# A nanobody against a BolA/IbaG family protein

The target was a BolA/IbaG family iron-sulfur metabolism protein from a Gammaproteobacteria bacterium, and the binder was a 122-residue nanobody.

Target sequence: MKLSDELKKRLRQQFADAQISVQVQGASAILGVVSKDFDGRSQVQRQQLIYSLIGDLIQTGDLHAVTIQAKTPTEIDGLA

Starting nanobody: QVQLVESGGGSVQPGGSLRLSCVVSGYTSSTQSVGWFRQVPGKGLEWVSGIRVSSGSTYYADSVKGRFTISQDNAKNTVYLQMNSLKPEDTAMYYCAASGYDESRGRPTFYWGKGTQVTVSS

The predicted pose of the binder on its target:
Amino acid sequence: MKLSDELKKRLRQQFADAQISVQVQGASAILGVVSKDFDGRSQVQRQQLIYSLIGDLIQTGDLHAVTIQAKTPTEIDGLA
Amino acid sequence: QVQLVESGGGSVQPGGSLRLSCVVSGYTSSTQSVGWFRQVPGKGLEWVSGIRVSSGSTYYADSVKGRFTISQDNAKNTVYLQMNSLKPEDTAMYYCAASGYDESRGRPTFYWGKGTQVTVSS
């Protein structure tokens, strides 16, 4: 299974109806999640939640560098 | 459950050193690794370093290799991050994290400390 597919699978387990994007280059990944589940959560809390879903991949060395974009739908309206 | 308490943060000048400590209580058979993440205010959370508890194998982000050393003291249930040659870009809140298992969801997870602040400025 490709790393990008595995990352999407893990994110979907927590964020079933979210907009999810995954870009993988080598051992680096960019993860985007747009979900109402982030309402009331700080950026650290959002990213801790995401890292908790993929942490064993970091342990094995499959993934070294991760950029996380964790936003609510309302926050995305302000960027578009 | 697994609980983590960080300490050792503070302010230093560039080129200085600090040692962070993470005391881990409630280790289980699911606790395979302990590591450090950091967060610059207004930016994302970045993985820094990790140690596999059973083997002692260590891992580092490219940005800290050669400057930071992670280690463990089995008798004290403590993981250390020795930070040398500190740079202003190392300024962040540093969080300890330990692997675990979320029994309610049947999957691996991390447990997190509350963080300790490191500030590197002239």

The site was mostly helical, centered on target V44 through T60, with R10 and Q13 on another helix. All structures here were computed rather than measured, so every effect on binding is a prediction. Numbering is sequential along each chain, not by an antibody scheme, and residues belong to the nanobody unless labeled as the target's.

At the start, framework residues F37, Q39, L45, W47, Y95 and W112 covered target V44, Q47, Q48, Y51 and I58, while CDR1 and CDR3 added further contacts. Each mutant was built on, and compared with, the best design so far, called the incumbent.

## The loops around target G55 and Q59

The first mutant combined S99->R and F110->Y in CDR3. S99 had only grazed target Q59, while F110 lay against target S52 and G55. The pair was expected to reduce affinity sharply. No reliable pose emerged, so the contacts offered no explanation, and the starting design remained the incumbent.

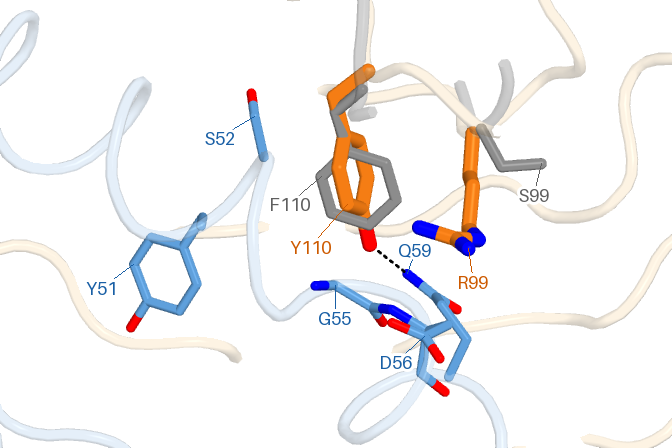
F110->Y and S99->R near target Y51, G55 and Q59, with old side chains gray, new ones orange and target residues blue. Only one of the repeated predictions is pictured each time, with dashes for its possible hydrogen bonds; only those that persist from model to model count as bonds in the text.

S33->L, in CDR1, replaced a hydrogen-bond partner of target Q59, and T109->L replaced a residue that brushed target S52. Predicted affinity was essentially unchanged, and the incumbent stayed. L33 packed against target D56 and Q59, L109 remained peripheral, and the F110 backbone gained a hydrogen bond to target S52. These gains may have just offset the lost bond.

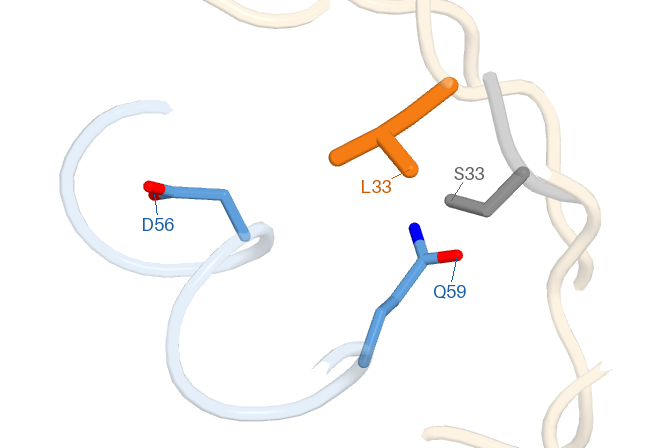
S33->L beside target D56 and Q59.

Next came S99->V, at the edge of target Q59, with R107->Y, which removed hydrogen bonds to target Q13 and Q14. This mutant was expected to reduce affinity. Its placement was too uncertain to read new contacts from, though losing arginine's polar reach may have contributed.

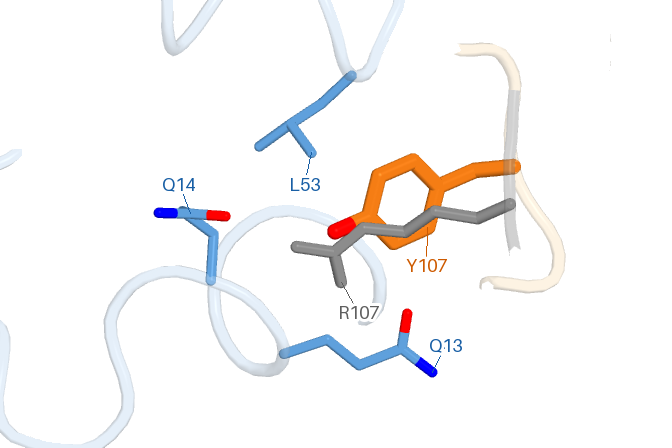
R107->Y with target Q13, Q14 and L53.

The same two positions, one skimming target Q59 and the other bonded to target Q13 and Q14, then received S99->Y and R107->T. Again the model pointed to reduced affinity. Y99 packed on target G55 and D56, but the short T107 held no steady contact. Y95 also left target V44, and W112 lost its hydrogen bond to target S52, suggesting that the framework sat less well.

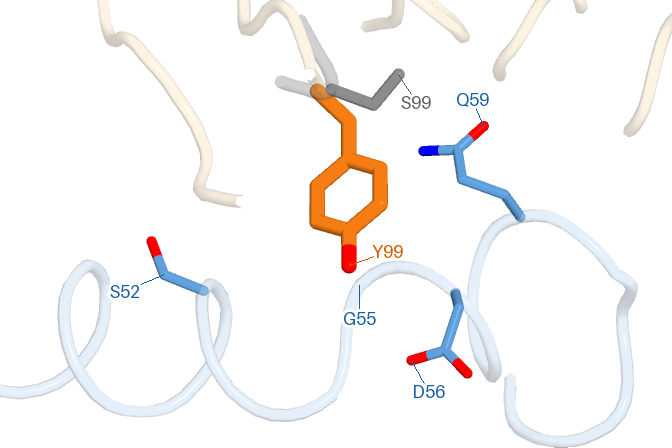
S99->Y among target S52, G55, D56 and Q59.

R52->K in CDR2 and S99->I changed two residues that had each only skirted target Q59. Together they were expected to reduce affinity. K52 brushed target T60, I99 rested on target G55 and D56, and R107 lost its bond to target Q14. Simply adding nonpolar bulk at 99 was apparently not enough in this pairing.

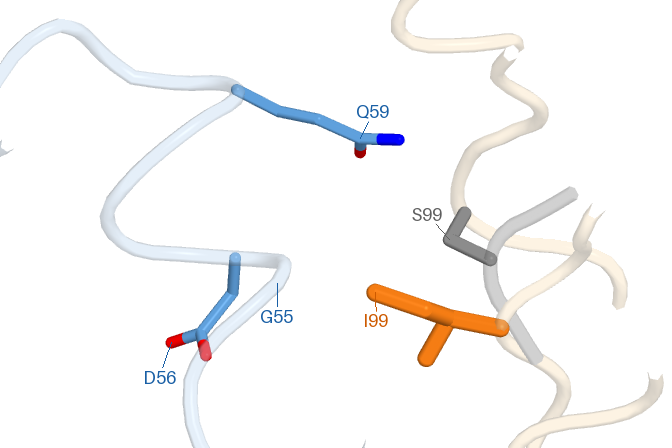
S99->I with target G55, D56 and Q59.

R52->Q and S99->D altered the same two light contacts with target Q59. Reduced affinity was the prediction here too. The complex could not be modeled reliably, although an aspartate near target D56 could plausibly have been repelled.

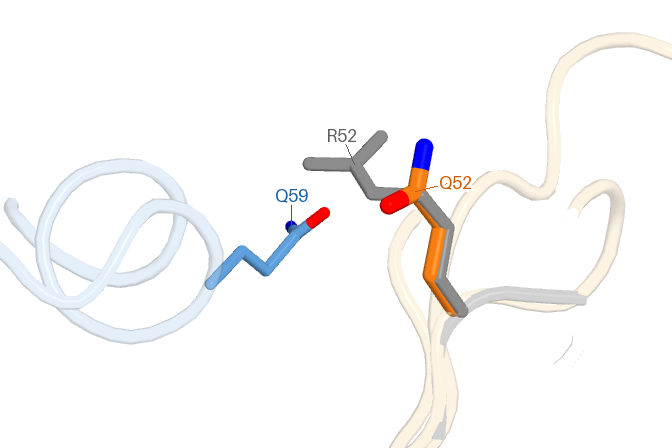
R52->Q near target Q59, with the mutant laid onto the incumbent's pose.

S99->L was then paired with F110->Y, replacing the serine at the fringe of target Q59 and the ring on target S52 and G55. The combination was expected to enhance affinity, and it became the incumbent. L99 packed on target G55 and Q59, while Y110 covered target Y51, S52 and G55 and formed a backbone hydrogen bond to target S52. R52 now packed on target Q59, and R107 moved against target R10 despite their like charges. The bonds from S33 to target Q59 and from R107 to target Q14 were lost.

This mutant differed from the first only at 99, so leucine was clearly favored over arginine there. Glycine leaves an exposed patch on a helix, and leucine probably had a suitable shape to cover it. The separate contribution of Y110 remained unknown.

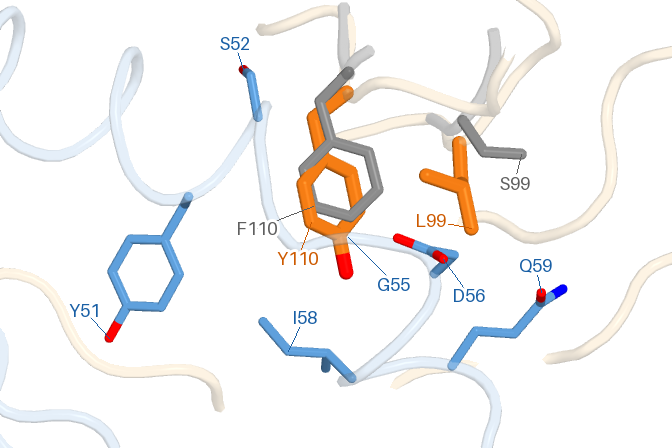
F110->Y and S99->L against target Y51, S52, G55 and Q59.

## CDR3 and its neighbors along the target helices

A triple mutant carried L99->V, R107->T and Y110->W. The old residues had touched target G55 and Q59, target R10, and target Y51, S52 and G55, respectively. A large reduction in affinity was predicted. No dependable pose was found, and with three contacts disturbed at once, no single mutation could be blamed.

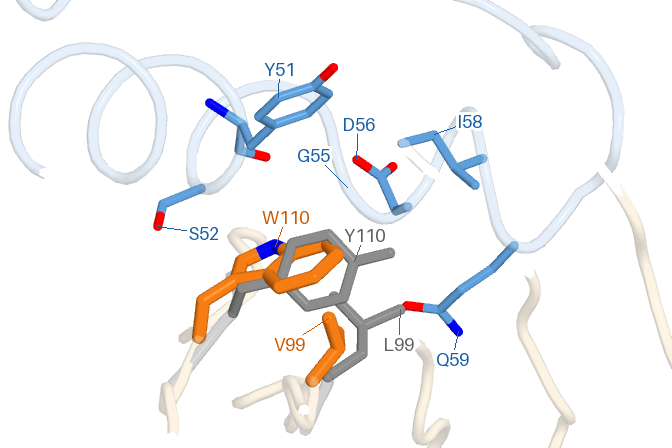
Y110->W and L99->V near target Y51, G55, I58 and Q59.

R107->Y removed the positive charge beside target R10, and T109->V removed a hydroxyl from a residue that by now hydrogen-bonded to the backbone of target S52. The two were expected to reduce affinity greatly. Y107 packed on target R10 and L53, V109 packed on target S52 without the bond, and Y110 lost contact with target Y51. Any relief of repulsion seemed to be outweighed by the looser fit on the main helix.

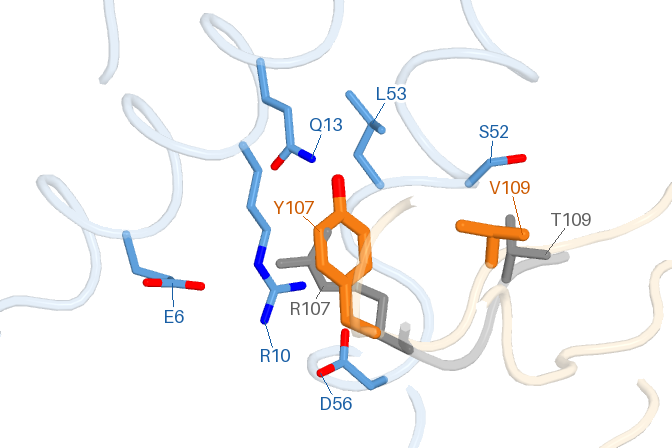
R107->Y and T109->V with target R10, S52, L53 and D56.

Q32->E, P108->L and Y110->W followed. Q32 had lightly touched target Q59, P108 had rested on target D56, and Y110 had spanned target Y51, S52 and G55. Predicted affinity fell steeply. The model gave no trustworthy arrangement, so crowding by the larger tryptophan was only one possible cause.

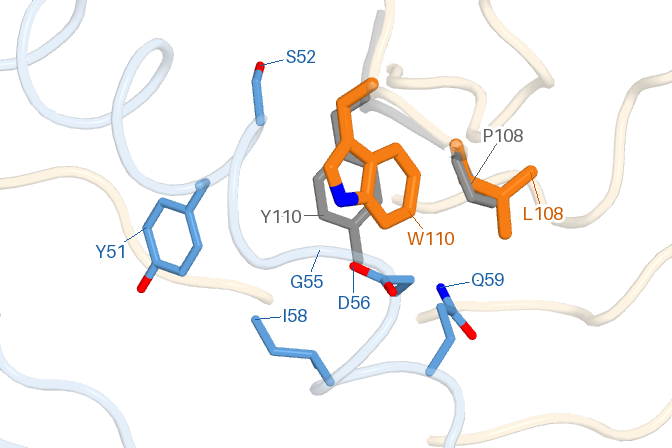
Y110->W and P108->L near target Y51, S52, G55 and D56.

R52->Y replaced an arginine that packed on target Q59 and bonded to its backbone, while Y110->D removed the ring over target Y51, S52 and G55. This mutant was expected to reduce affinity severely. It had no reliable pose, but a small, charged aspartate would be a poor substitute for a broad packing surface.

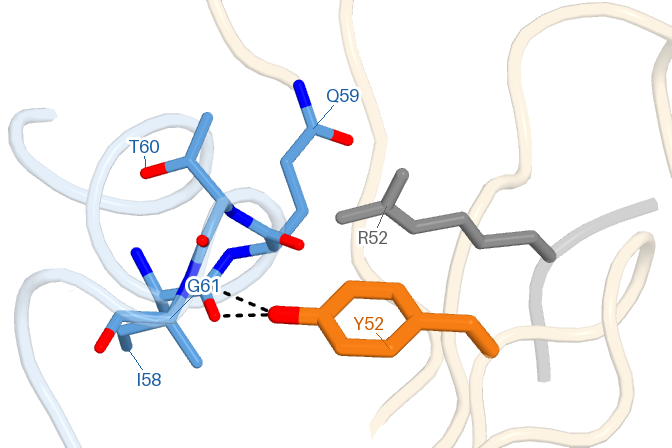
R52->Y beside target I58, Q59, T60 and G61.

R105->Y changed a residue that only flanked target Q14, L49 and L53, and it came with Y110->W at the contact with target Y51, S52 and G55. The expected result was a large reduction in affinity. As with the other W110 mutants, the complex could not be placed with confidence.

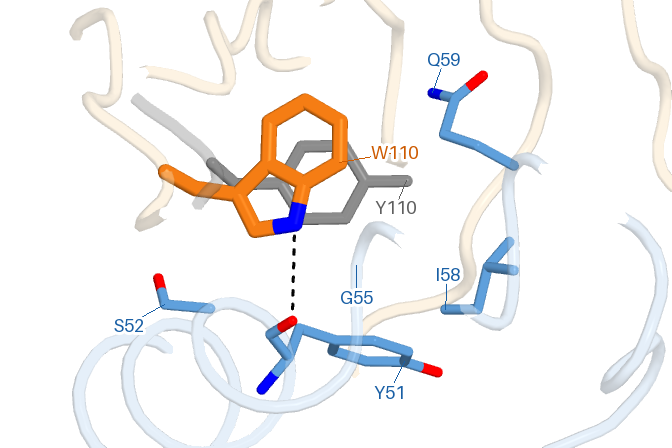
Y110->W near target Y51, S52, G55 and I58.

R105->Y, at the same marginal contact, was next combined with Y110->F on the same patch. This was also expected to reduce affinity, though less drastically. Y105 packed on target L53, and F110 kept the tyrosine's contacts, which therefore did not explain the decline. Because only position 110 distinguished this mutant from the preceding one, phenylalanine was better tolerated than tryptophan, probably for reasons of size.

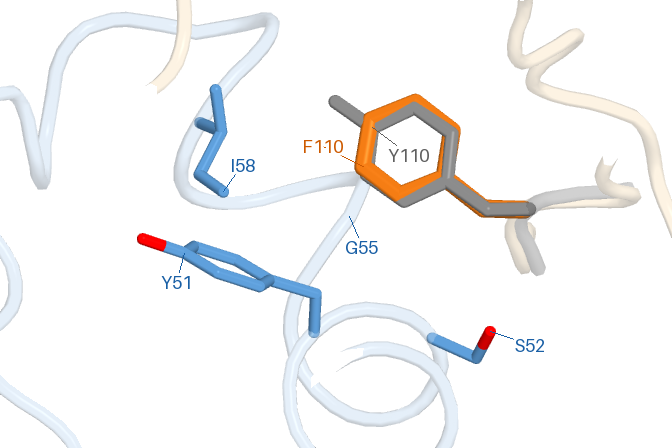
Y110->F against target Y51, S52, G55 and I58.

Q32->I altered the faint contact with target Q59, and Y110->R replaced the ring on target Y51, S52 and G55. Affinity was predicted to drop markedly. No credible pose resulted, consistent with a flexible, charged chain being unable to stand in for the ring.

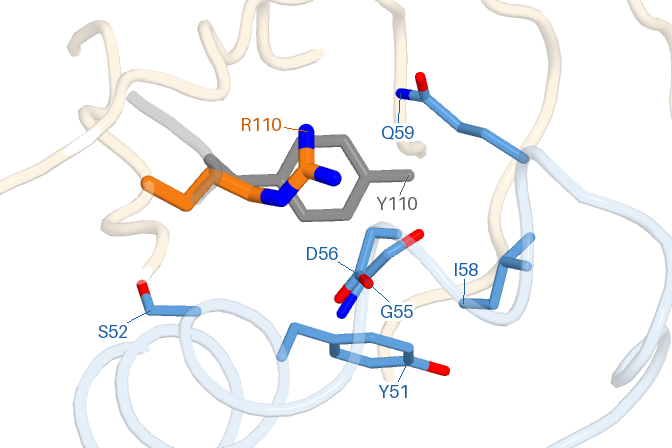
Y110->R near target Y51, S52, G55 and D56.

## The rim near target D56

E103->Y changed a CDR3 residue with no steady target contact, and P108->H changed the proline on target D56. The pair was expected to enhance affinity and became the new incumbent. Y103 made no steady contact either, and H108 still packed on target D56. R107 left target R10 and regained its bond to target Q14, while T109 lost its bond to target S52. Removing an acidic residue or shifting the loop may have helped, but neither mutation was tested alone.

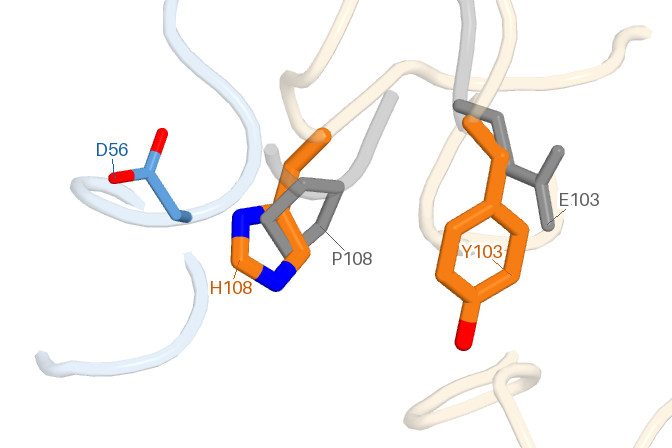
P108->H and E103->Y, shown with target D56.

S55->D, at a CDR2 position without steady target contact, accompanied the reversion H108->P on target D56. The mutant was expected to reduce affinity. D55 stayed clear of the target, P108 kept the packing, and R107 lost its bond to target Q14. That loss or the added negative charge could have been responsible.

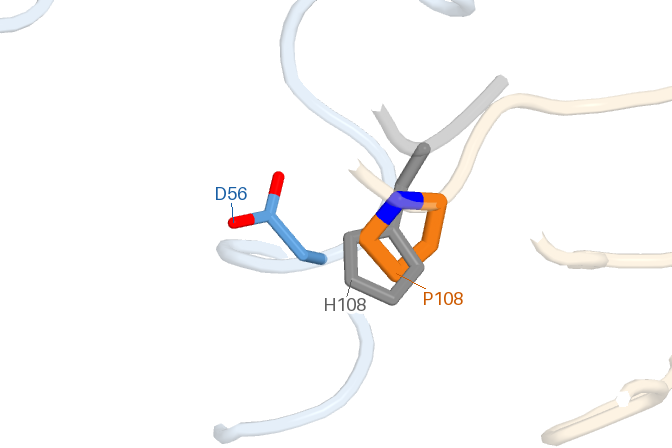
H108->P at target D56.

H108->N, T109->I and Y110->E rewrote three consecutive residues that had packed on target D56, grazed target S52, and covered target Y51, S52 and G55. A major reduction in affinity was expected. The pose was unresolved, as it had been for every charged replacement at 110.

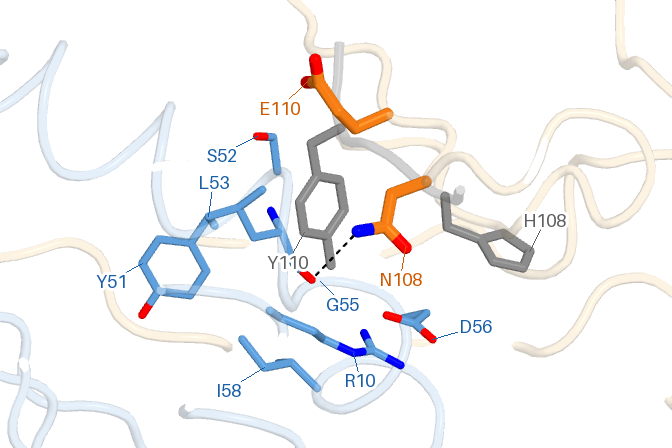
Y110->E and H108->N near target Y51, S52, G55 and D56.

T31->V and D102->Y changed two residues without steady target contacts, and H108->P again replaced the histidine on target D56. These mutations were expected to enhance affinity, and all were kept. V31 and Y102 made no steady contacts, and P108 packed on target D56. T109 recovered its bond to the backbone of target S52, while R107 traded target Q14 for target R10. The direct contacts did not account for the gain, which may have come from loop shape or one fewer acidic residue.

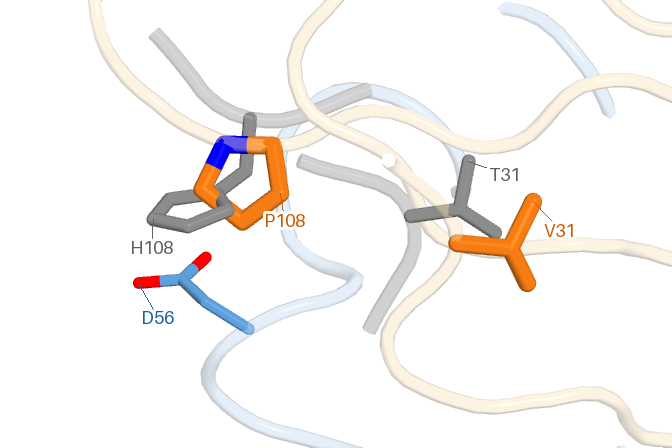
H108->P and T31->V, shown with target D56.

## The whole interface

That last mutant was the best overall. It carried T31->V, S99->L, D102->Y, E103->Y and F110->Y, had a confidently modeled interface, and was expected to enhance affinity greatly over the start.

Final nanobody: QVQLVESGGGSVQPGGSLRLSCVVSGYTSSVQSVGWFRQVPGKGLEWVSGIRVSSGSTYYADSVKGRFTISQDNAKNTVYLQMNSLKPEDTAMYYCAALGYYYSRGRPTYYWGKGTQVTVSS

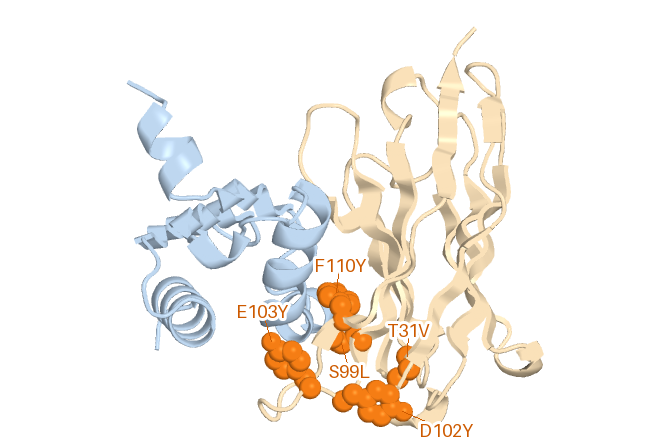
The final complex, with the target pale blue, the nanobody pale orange and the side chains that differ from the start as orange spheres.

The predictions favored broad, largely nonpolar coverage of the target's main helical face. F37, L45, W47 and W112 enclosed target Y51 and I58, and Q39 and Y95 met target V44. These framework positions were never mutated, so their importance was inferred from their contacts.

In CDR3, the models favored leucine at 99 over target G55 and Q59, and a single aromatic ring at 110, tyrosine in the best design, over target Y51, S52 and G55. Hydrogen-bonding side chains completed the fit, with T109 and W112 at target S52, and Q32 and R52 at target Q59. Position 108 accepted proline or histidine against target D56.

Mutants with tryptophan or a charged residue at 110, or a charged residue at 99, were consistently disfavored. So were those replacing R52 or R107, even when R107 lay near another arginine, although each of these changes came with other mutations. Both mutants that swapped an acidic CDR3 residue for tyrosine were favored, which tentatively argued against surplus negative charge around the rim.